Designing a minibinder against a mussel C1q domain

How does a small protein hold on to the exposed strands of another? Backbone groups there need hydrogen-bond partners, while nonpolar, polar and charged side chains lie close together, each with its own cost or reward for leaving water. That is the problem posed by this site on a C1q domain-containing protein from Mytilus edulis.

The target sequence is: MDTKDKDLHRSVAALSIRVLNVENIVSNIKNKPDRKIISIYAGIDGPIHANKKFNFGDGGGYYVMNFPGQILGISLVSLRTNTNHIEVWITVNNKLISYAILLNSGVTHTYHNYRTPPPIQVKAGDLISFISMSDNSTCINTLVSAVIELFL

The starting binder, 79 residues long, is: MTPEELVEIFREAFKKLSKGVDEALMYFDEEGNLFMDTPDGTIFELSPDDPDIVTIRTPDGTVTQMSREAFMALMEALA

Here is the predicted structure of the unmutated complex.
């Protein structure tokens, strides 16, 4: 095998490694399980009071988990005219103190996508609710949402 | 100390920090310790078994402890 044939063999080997790397990347993409992601939303129109439950779209104060899952992220937006903060807690099965989002004076919205703290683990049949732990008579419209991964 | 009393401590601390902090996240672990995460990655911790000590974990991994009274004075000074 002369020098030109050895250079060709090296080139073919290098290309083969690159092709295998691309094939592995494509395989990982194709084999990645589909995430089942939902968003739930609850709101309060007008004034907010401590211990007031946010209402889901059906007017009820709870979202019932149909599958086990984890809460991946939470967001809060509040239109208000004063500088008072907004404090909203997530509850699971009426445990008031699972997580809270505090929105400071002059801030209209925030979100948190979790790595710290870890996502909230929830089971099928769990009741999710959002509850205000703040008073703000100048609130016009406040919306909280959560992004949930379902474990099918 | 009750979970509600722990939350009140960190609620008051958050109010004092408001000039530099737009939002925070509070949560409990399985042992009932209360945490407050701020956007810069600093984590404050308060234990129901030793509520007179606040633990502060900075993003670089440094762990500092101070008395609750010193913590609240620090929060007021930073306001």
């Amino acid at each position: 095998m002369d020098t030109k044939d050895k250079d060709l063999h090296r080139s073919v080997a290098a290309l083969s490694i690159r092709v295998l790397n691309v094939e592995n990347i494509v395989s990982n993409i194709k084999n990645k399980p589909d995430r089942k992601i939902i968003s739930i939303y609850a709101g309060i129109d007008g004034p907010i009071h401590a211990n007031k439950k946010f209402n889901f779209g059906d007017g009820g104060g709870y979202y019932v988990m149909n599958f086990p899952g984890q809460i991946l992220g939470i967001s809060l937006v509040s239109l208000r005219t004063n500088t008072n903060h907004i404090e909203v807690w997530i509850t699971v099965n009426n445990k008031l103190i699972s997580y809270a989002i505090l929105l400071n004076s002059g801030v209209t919205h925030t979100y948190h996508n979790y790595r710290t703290p870890p996502p909230i683990q929830v089971k099928a049949g769990d009741l999710i609710s959002f509850i205000s732990m703040s008073d703000n008579s100048t609130c016009i419209n406040t919306l909280v949402s959560a992004v949930i991964e379902l474990f099918l | 100390m009750t979970p509600e009393e722990l939350v009140e401590i960190f609620r008051e601390a958050f109010k004092k920090l408001s000039k530099g902090v737009d939002e925070a996240l509070m949560y409990f672990d399985e042992e009932g310790n209360l945490f407050m995460d701020t956007p810069d990655g600093t984590i404050f911790e308060l234990s129901p078994d030793d509520p007179d000590i606040v633990t502060i974990r900075t993003p670089d991994g440094t762990v500092t402890q101070m008395s609750r009274e010193a913590f609240m004075a620090l929060m007021e000074a930073l306001a």

All structures and outcomes here are computed predictions, plausible but untested by experiment.

At the start, the binder's first strand pairs with a target strand, with backbone hydrogen bonds from binder A24 and M26 to target L102 and A100. Its first helix rests against target H85, E87, W89, L102 and N104. Throughout, residues numbered 85 and above are the target's, and lower numbers are the binder's. Each trial starts from, and is compared with, the best design so far.

Q: Is R11W positive, negative or null for affinity?

A: Strongly negative, the prediction says. In the first helix, R11 lies against target E87 and forms a salt bridge with it. With tryptophan, the model finds no reliable placement for the binder. A bulky neutral ring is presumably a poor substitute for a positive charge beside a carboxylate. R11 stays.

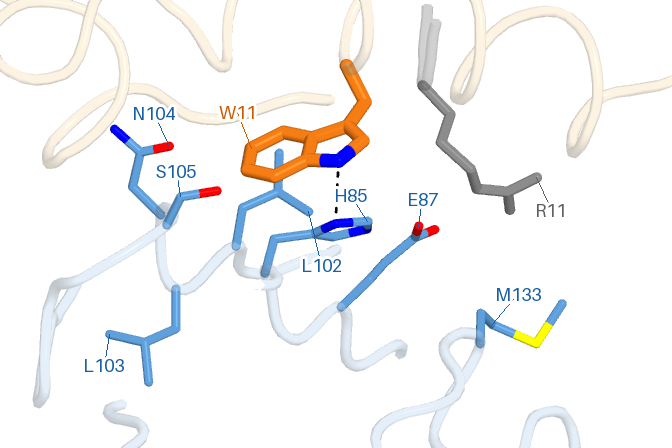
R11W near target H85, E87 and L102, with the old side chain in gray, the new one in orange and target residues in blue. Each close-up shows one of several predicted models, with close polar atoms joined by dashes; the text goes by what most predictions agree on, which may be fewer bonds.

Q: Can you tell me whether binding gets worse or better with M26V?

A: Most likely neither, as modelled. M26, in the first strand, touches target W89, A100 and L102. Valine gives up the packing against A100 but keeps the backbone hydrogen bond to it and still reaches W89 and L102. A smaller nonpolar group seems sufficient, but with no gain, methionine remains.

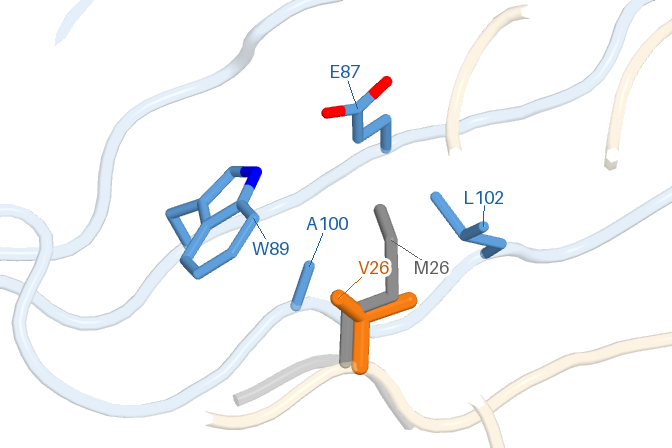
M26V with target W89, A100 and L102.

Q: Would the E23F variant bind more weakly than the best design so far, or more strongly?

A: Much more strongly, by prediction. E23, in the first strand, touches and hydrogen-bonds to target T110. Phenylalanine loses that bond but nestles among L103, T110, Y111 and H112, and burying a ring there probably more than repays the loss. Elsewhere, binder D22 gains contact with Y111 and Y27 with P118, while L25 leaves P117. E23F is carried forward.

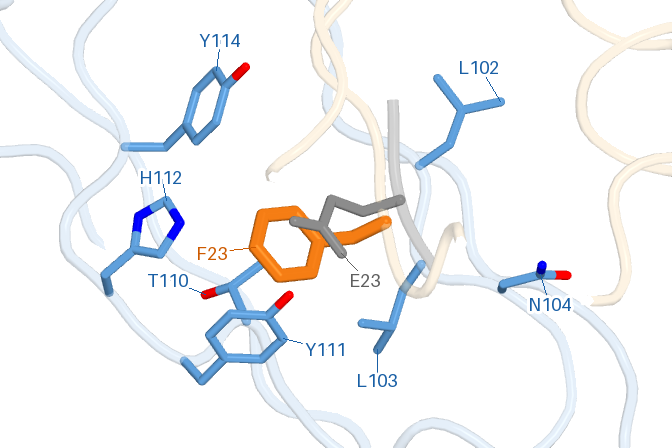
E23F with target L103, T110, Y111 and H112.

Q: Should we consider R11P a downgrade?

A: Yes, a large predicted downgrade. The arginine that pairs with target E87 is gone, and no dependable complex emerges. Proline also lacks the backbone NH that a helix needs, so both lost charge and a distorted helix could contribute. The change is dropped.

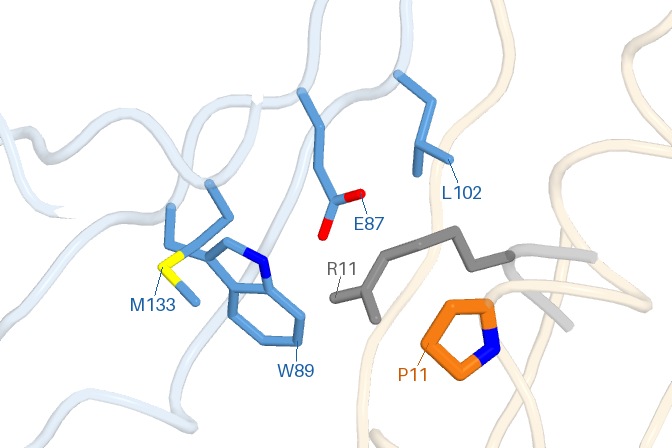
R11P laid onto the earlier design's pose, near target E87 and W89.

Q: What does F28S do to the interaction with the target?

A: It is predicted to tighten it. F28, in the first strand, leans on target W89 and I97. Serine trades that packing for hydrogen bonds with target S98, including one between the backbones, and binder L25 regains P117. The small polar residue may let the strand pairing run further. F28S is kept.

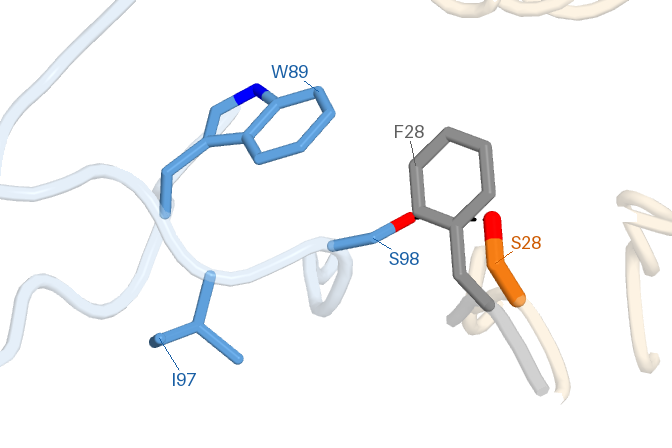
F28S with target W89, I97 and S98.

Q: How would you rate Y27I for affinity: positive, negative or null?

A: Negative, and by a wide computed margin. Y27, in the first strand, rests against target Y99 and P117, whereas the isoleucine variant cannot be placed with confidence. A flat aromatic face often suits tyrosine and proline rings, and a branched aliphatic group may not reproduce that fit. Tyrosine stays.

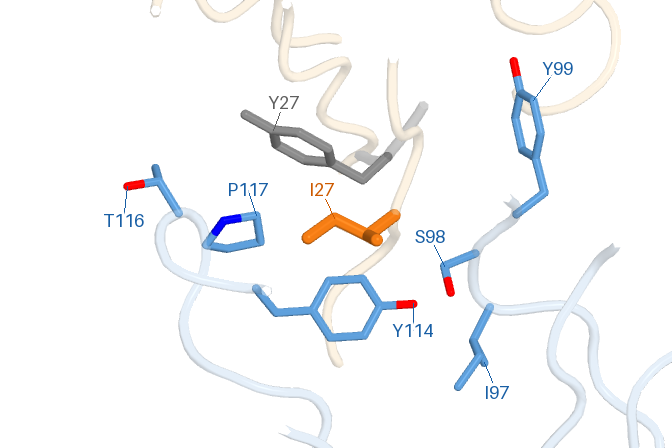
Y27I with target Y99 and P117.

Q: Does binding get worse or better with F23P, M26L and P39D together?

A: Far worse, as modelled. Beforehand, F23 covers target L103, T110 and Y111, M26 meets W89 and L102, and the binder's loop residue P39 grazes Y111. Afterwards there is no trustworthy arrangement to inspect. Proline in the pairing strand is a reasonable suspect, but no change is isolated, and none is kept.

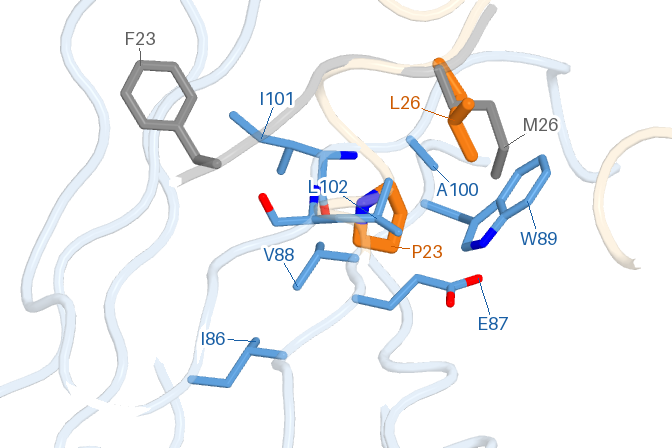
F23P and M26L laid onto the earlier design's pose, with target W89, A100 and L102.

Q: Would a variant with P39S, R57T and E76D bind more weakly, or more strongly?

A: More strongly, the model suggests. Loop position 39 only brushes target Y111, as proline or as serine. Positions 57, in the fourth strand, and 76, in the second helix, have no lasting target contact before or after. Binder K15 gains a salt bridge to target D135, while S18 loses its backbone hydrogen bond to N104. These contacts do not clearly explain the gain or single out a change. All three go forward.

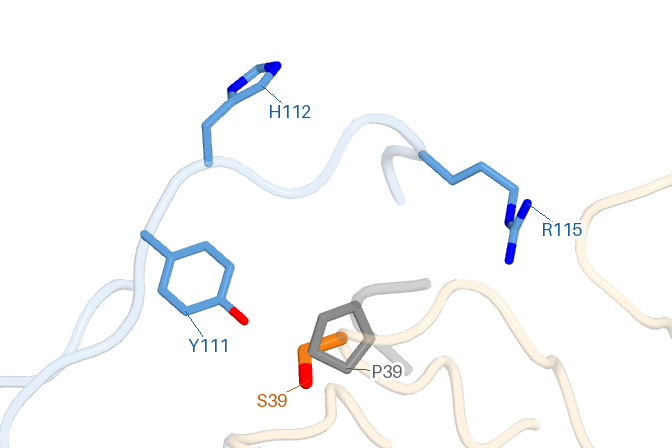
P39S with target Y111, H112 and R115.

Q: Should L17S, Y27V and T38Y together count as a downgrade?

A: Yes, a severe one is expected. Loop residue 17 loses its backbone hydrogen bond to target N104. Valine at 27 retains Y99 and P117 but not P118, and position 38, in the second strand, loses its faint touch on N113. New contacts appear elsewhere, including binder M36 with L102, but the K15 salt bridge goes. Losing the ring at 27 may matter, as with Y27I, though the effects cannot be separated. The set is discarded.

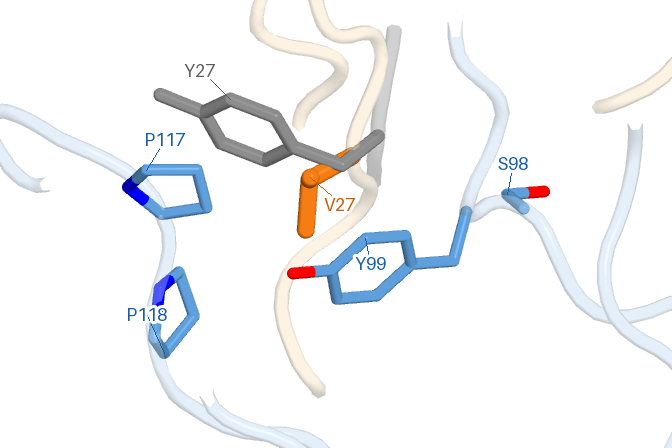
Y27V with target Y99, P117 and P118.

Q: What do F23P, Y27W and S28F together do to the interaction?

A: They loosen it greatly in the prediction, leaving no credible bound structure. The ring that covers target L103, T110 and Y111 is removed, the ring against Y99, P117 and P118 is enlarged, and the serine that bonds to S98 is replaced. We cannot judge tryptophan at 27 alone from this, and none of the changes is retained.

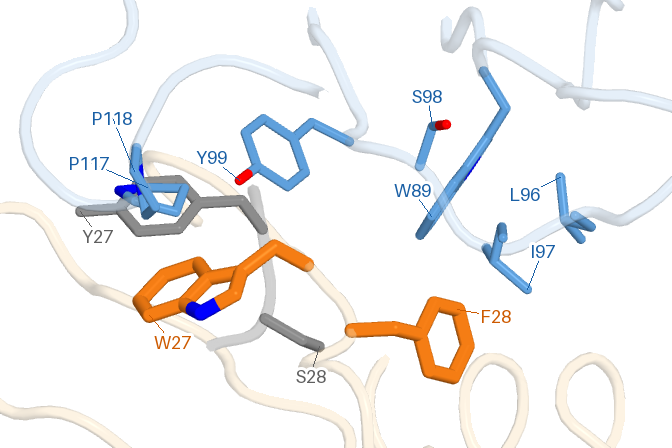
Y27W and S28F with target W89, S98, Y99 and P117.

Q: Is L78A positive, negative or null for affinity?

A: Null, most likely, as computed. This position in the second helix makes no steady contact with the target as either leucine or alanine, which fits the lack of effect. L78 stays.

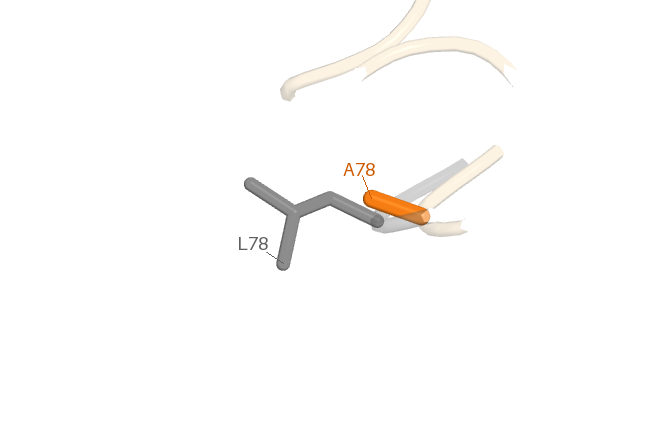
L78A, with no target residue close enough to be drawn.

Q: Can you tell me, please, whether binding gets worse or better with F14Y?

A: Neither, by the model's estimate. F14, in the first helix, sits against target H85, L102, L103 and N104. Tyrosine adds a hydrogen bond to the N104 backbone but loses L103, and the salt bridge from binder K15 to D135 disappears. Gains and losses may cancel, and F14 remains.

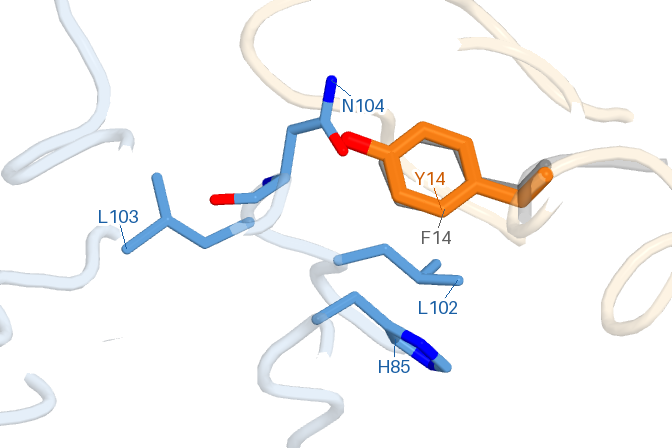
F14Y with target H85, L102, L103 and N104.

Q: Would R11K, F14R and V21H together make binding weaker, or stronger?

A: Much weaker, by prediction. The original residues supply the salt bridge to target E87, the ring against L102 and its neighbors, and a loop backbone hydrogen bond to N104. The variant has no convincing position on the target. Lysine preserves the charge at 11, so a charge at the nonpolar position 14 is a tempting explanation, but it is not tested alone. All three are dropped.

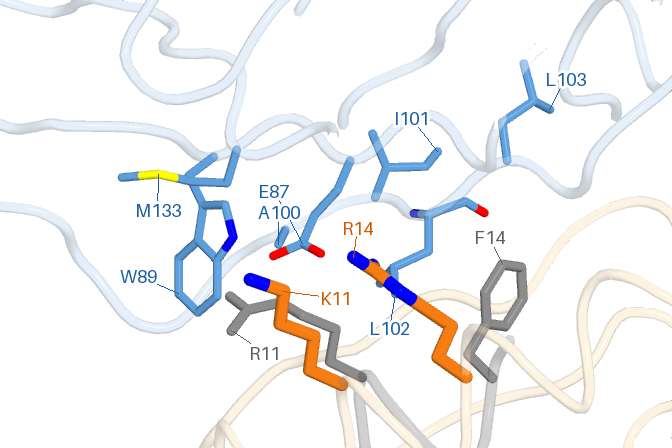
F14R and R11K laid onto the earlier design's pose, with target E87, L102 and L103.

Q: Is F23N a downgrade from the best design so far?

A: Yes, a predicted downgrade. Asparagine touches and hydrogen-bonds to target T110, much like the original glutamate, but gives up phenylalanine's contacts with L103 and Y111. Binder S18 regains its bond to N104, while K15 loses D135, L25 loses I101 and D22 loses a hydrogen bond to Y111. Broad nonpolar coverage again appears more valuable than a polar bond to T110. F23 stays.

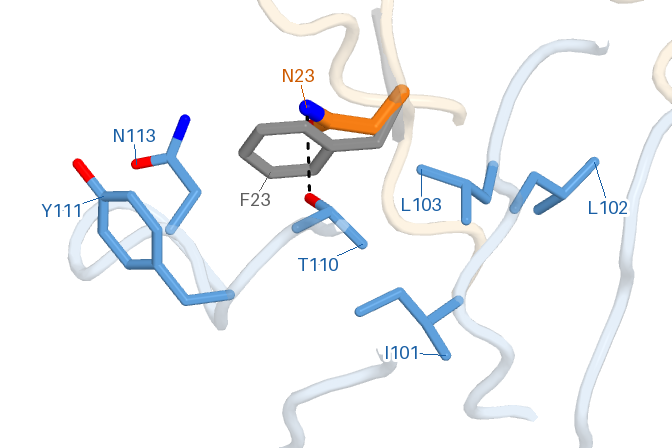
F23N with target L103, T110 and Y111.

Q: What does M26S do to the interaction?

A: It is expected to loosen it sharply. Methionine lies against target W89 and L102 and bonds through its backbone to A100; with serine, the binder's placement becomes unreliable. Since valine is tolerated, the likely need is nonpolar bulk, which serine cannot supply. The change is set aside.

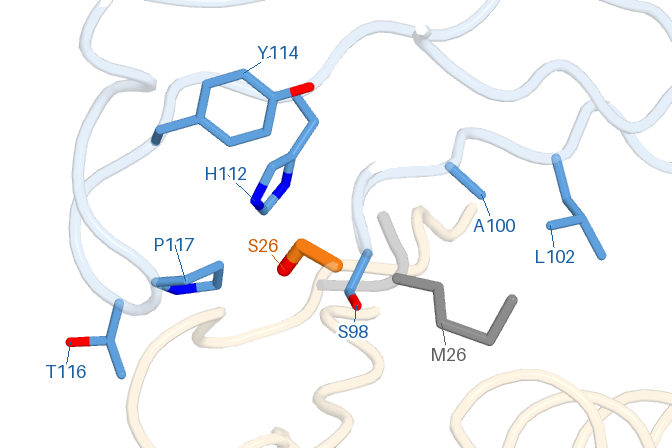
M26S with target A100 and L102.

Q: How would you rate Y27Q for affinity: positive, negative or null?

A: Strongly negative, as computed. Tyrosine packs against target Y99, P117 and P118. Glutamine still touches the first two and hydrogen-bonds to the backbones of both prolines. Elsewhere, binder M26 and F35 gain packing, but K15 loses D135 and D22 loses Y111. The added hydrogen bonds apparently cannot replace the aromatic face, and Y27 stays.

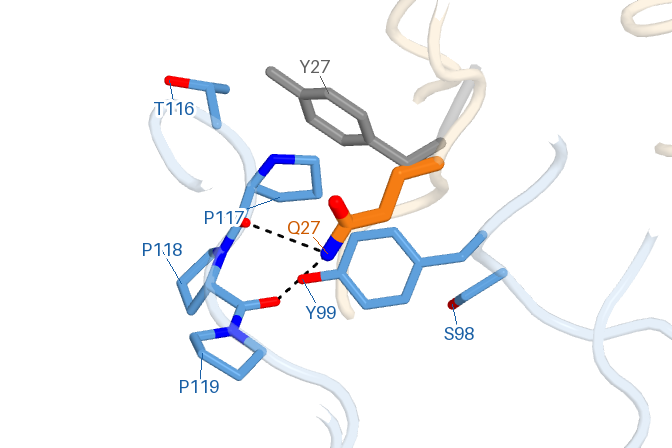
Y27Q with target Y99, P117 and P118.

The best design overall carries E23F, F28S, P39S, R57T and E76D. It is predicted to bind far better than the start, with a confidently modelled interface.

Its sequence is: MTPEELVEIFREAFKKLSKGVDFALMYSDEEGNLFMDTSDGTIFELSPDDPDIVTITTPDGTVTQMSREAFMALMDALA

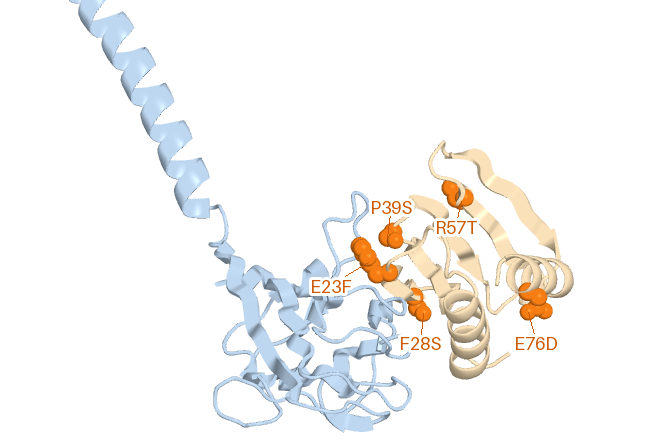
The whole final complex, with the target in pale blue, the binder in pale orange and side chains that differ from the start as orange spheres.

So what does this target want from a binder? The predictions favor a paired backbone, running from binder D22, A24, M26 and S28 to target N104, L102, A100 and S98. Along it, they favor phenylalanine at 23 against L103, T110 and Y111, methionine or valine at 26 against W89 and L102, tyrosine at 27 against Y99, P117 and P118, and serine over phenylalanine at 28.

On the first helix, they favor arginine at 11 facing target E87 and accept either phenylalanine or tyrosine at 14. Salt bridges from binder K15 to target D135 and from D37 to R115 also appear in the final model, though neither is tested directly.

The predictions disfavor polar replacements at 23 and 26, isoleucine or glutamine at 27, and tryptophan or proline at 11. Proline in the pairing strand also looks risky, although it appears only alongside other changes. On this surface, new hydrogen bonds seem to help when they extend the strand pairing, but not when they cost the rings at 23 or 27.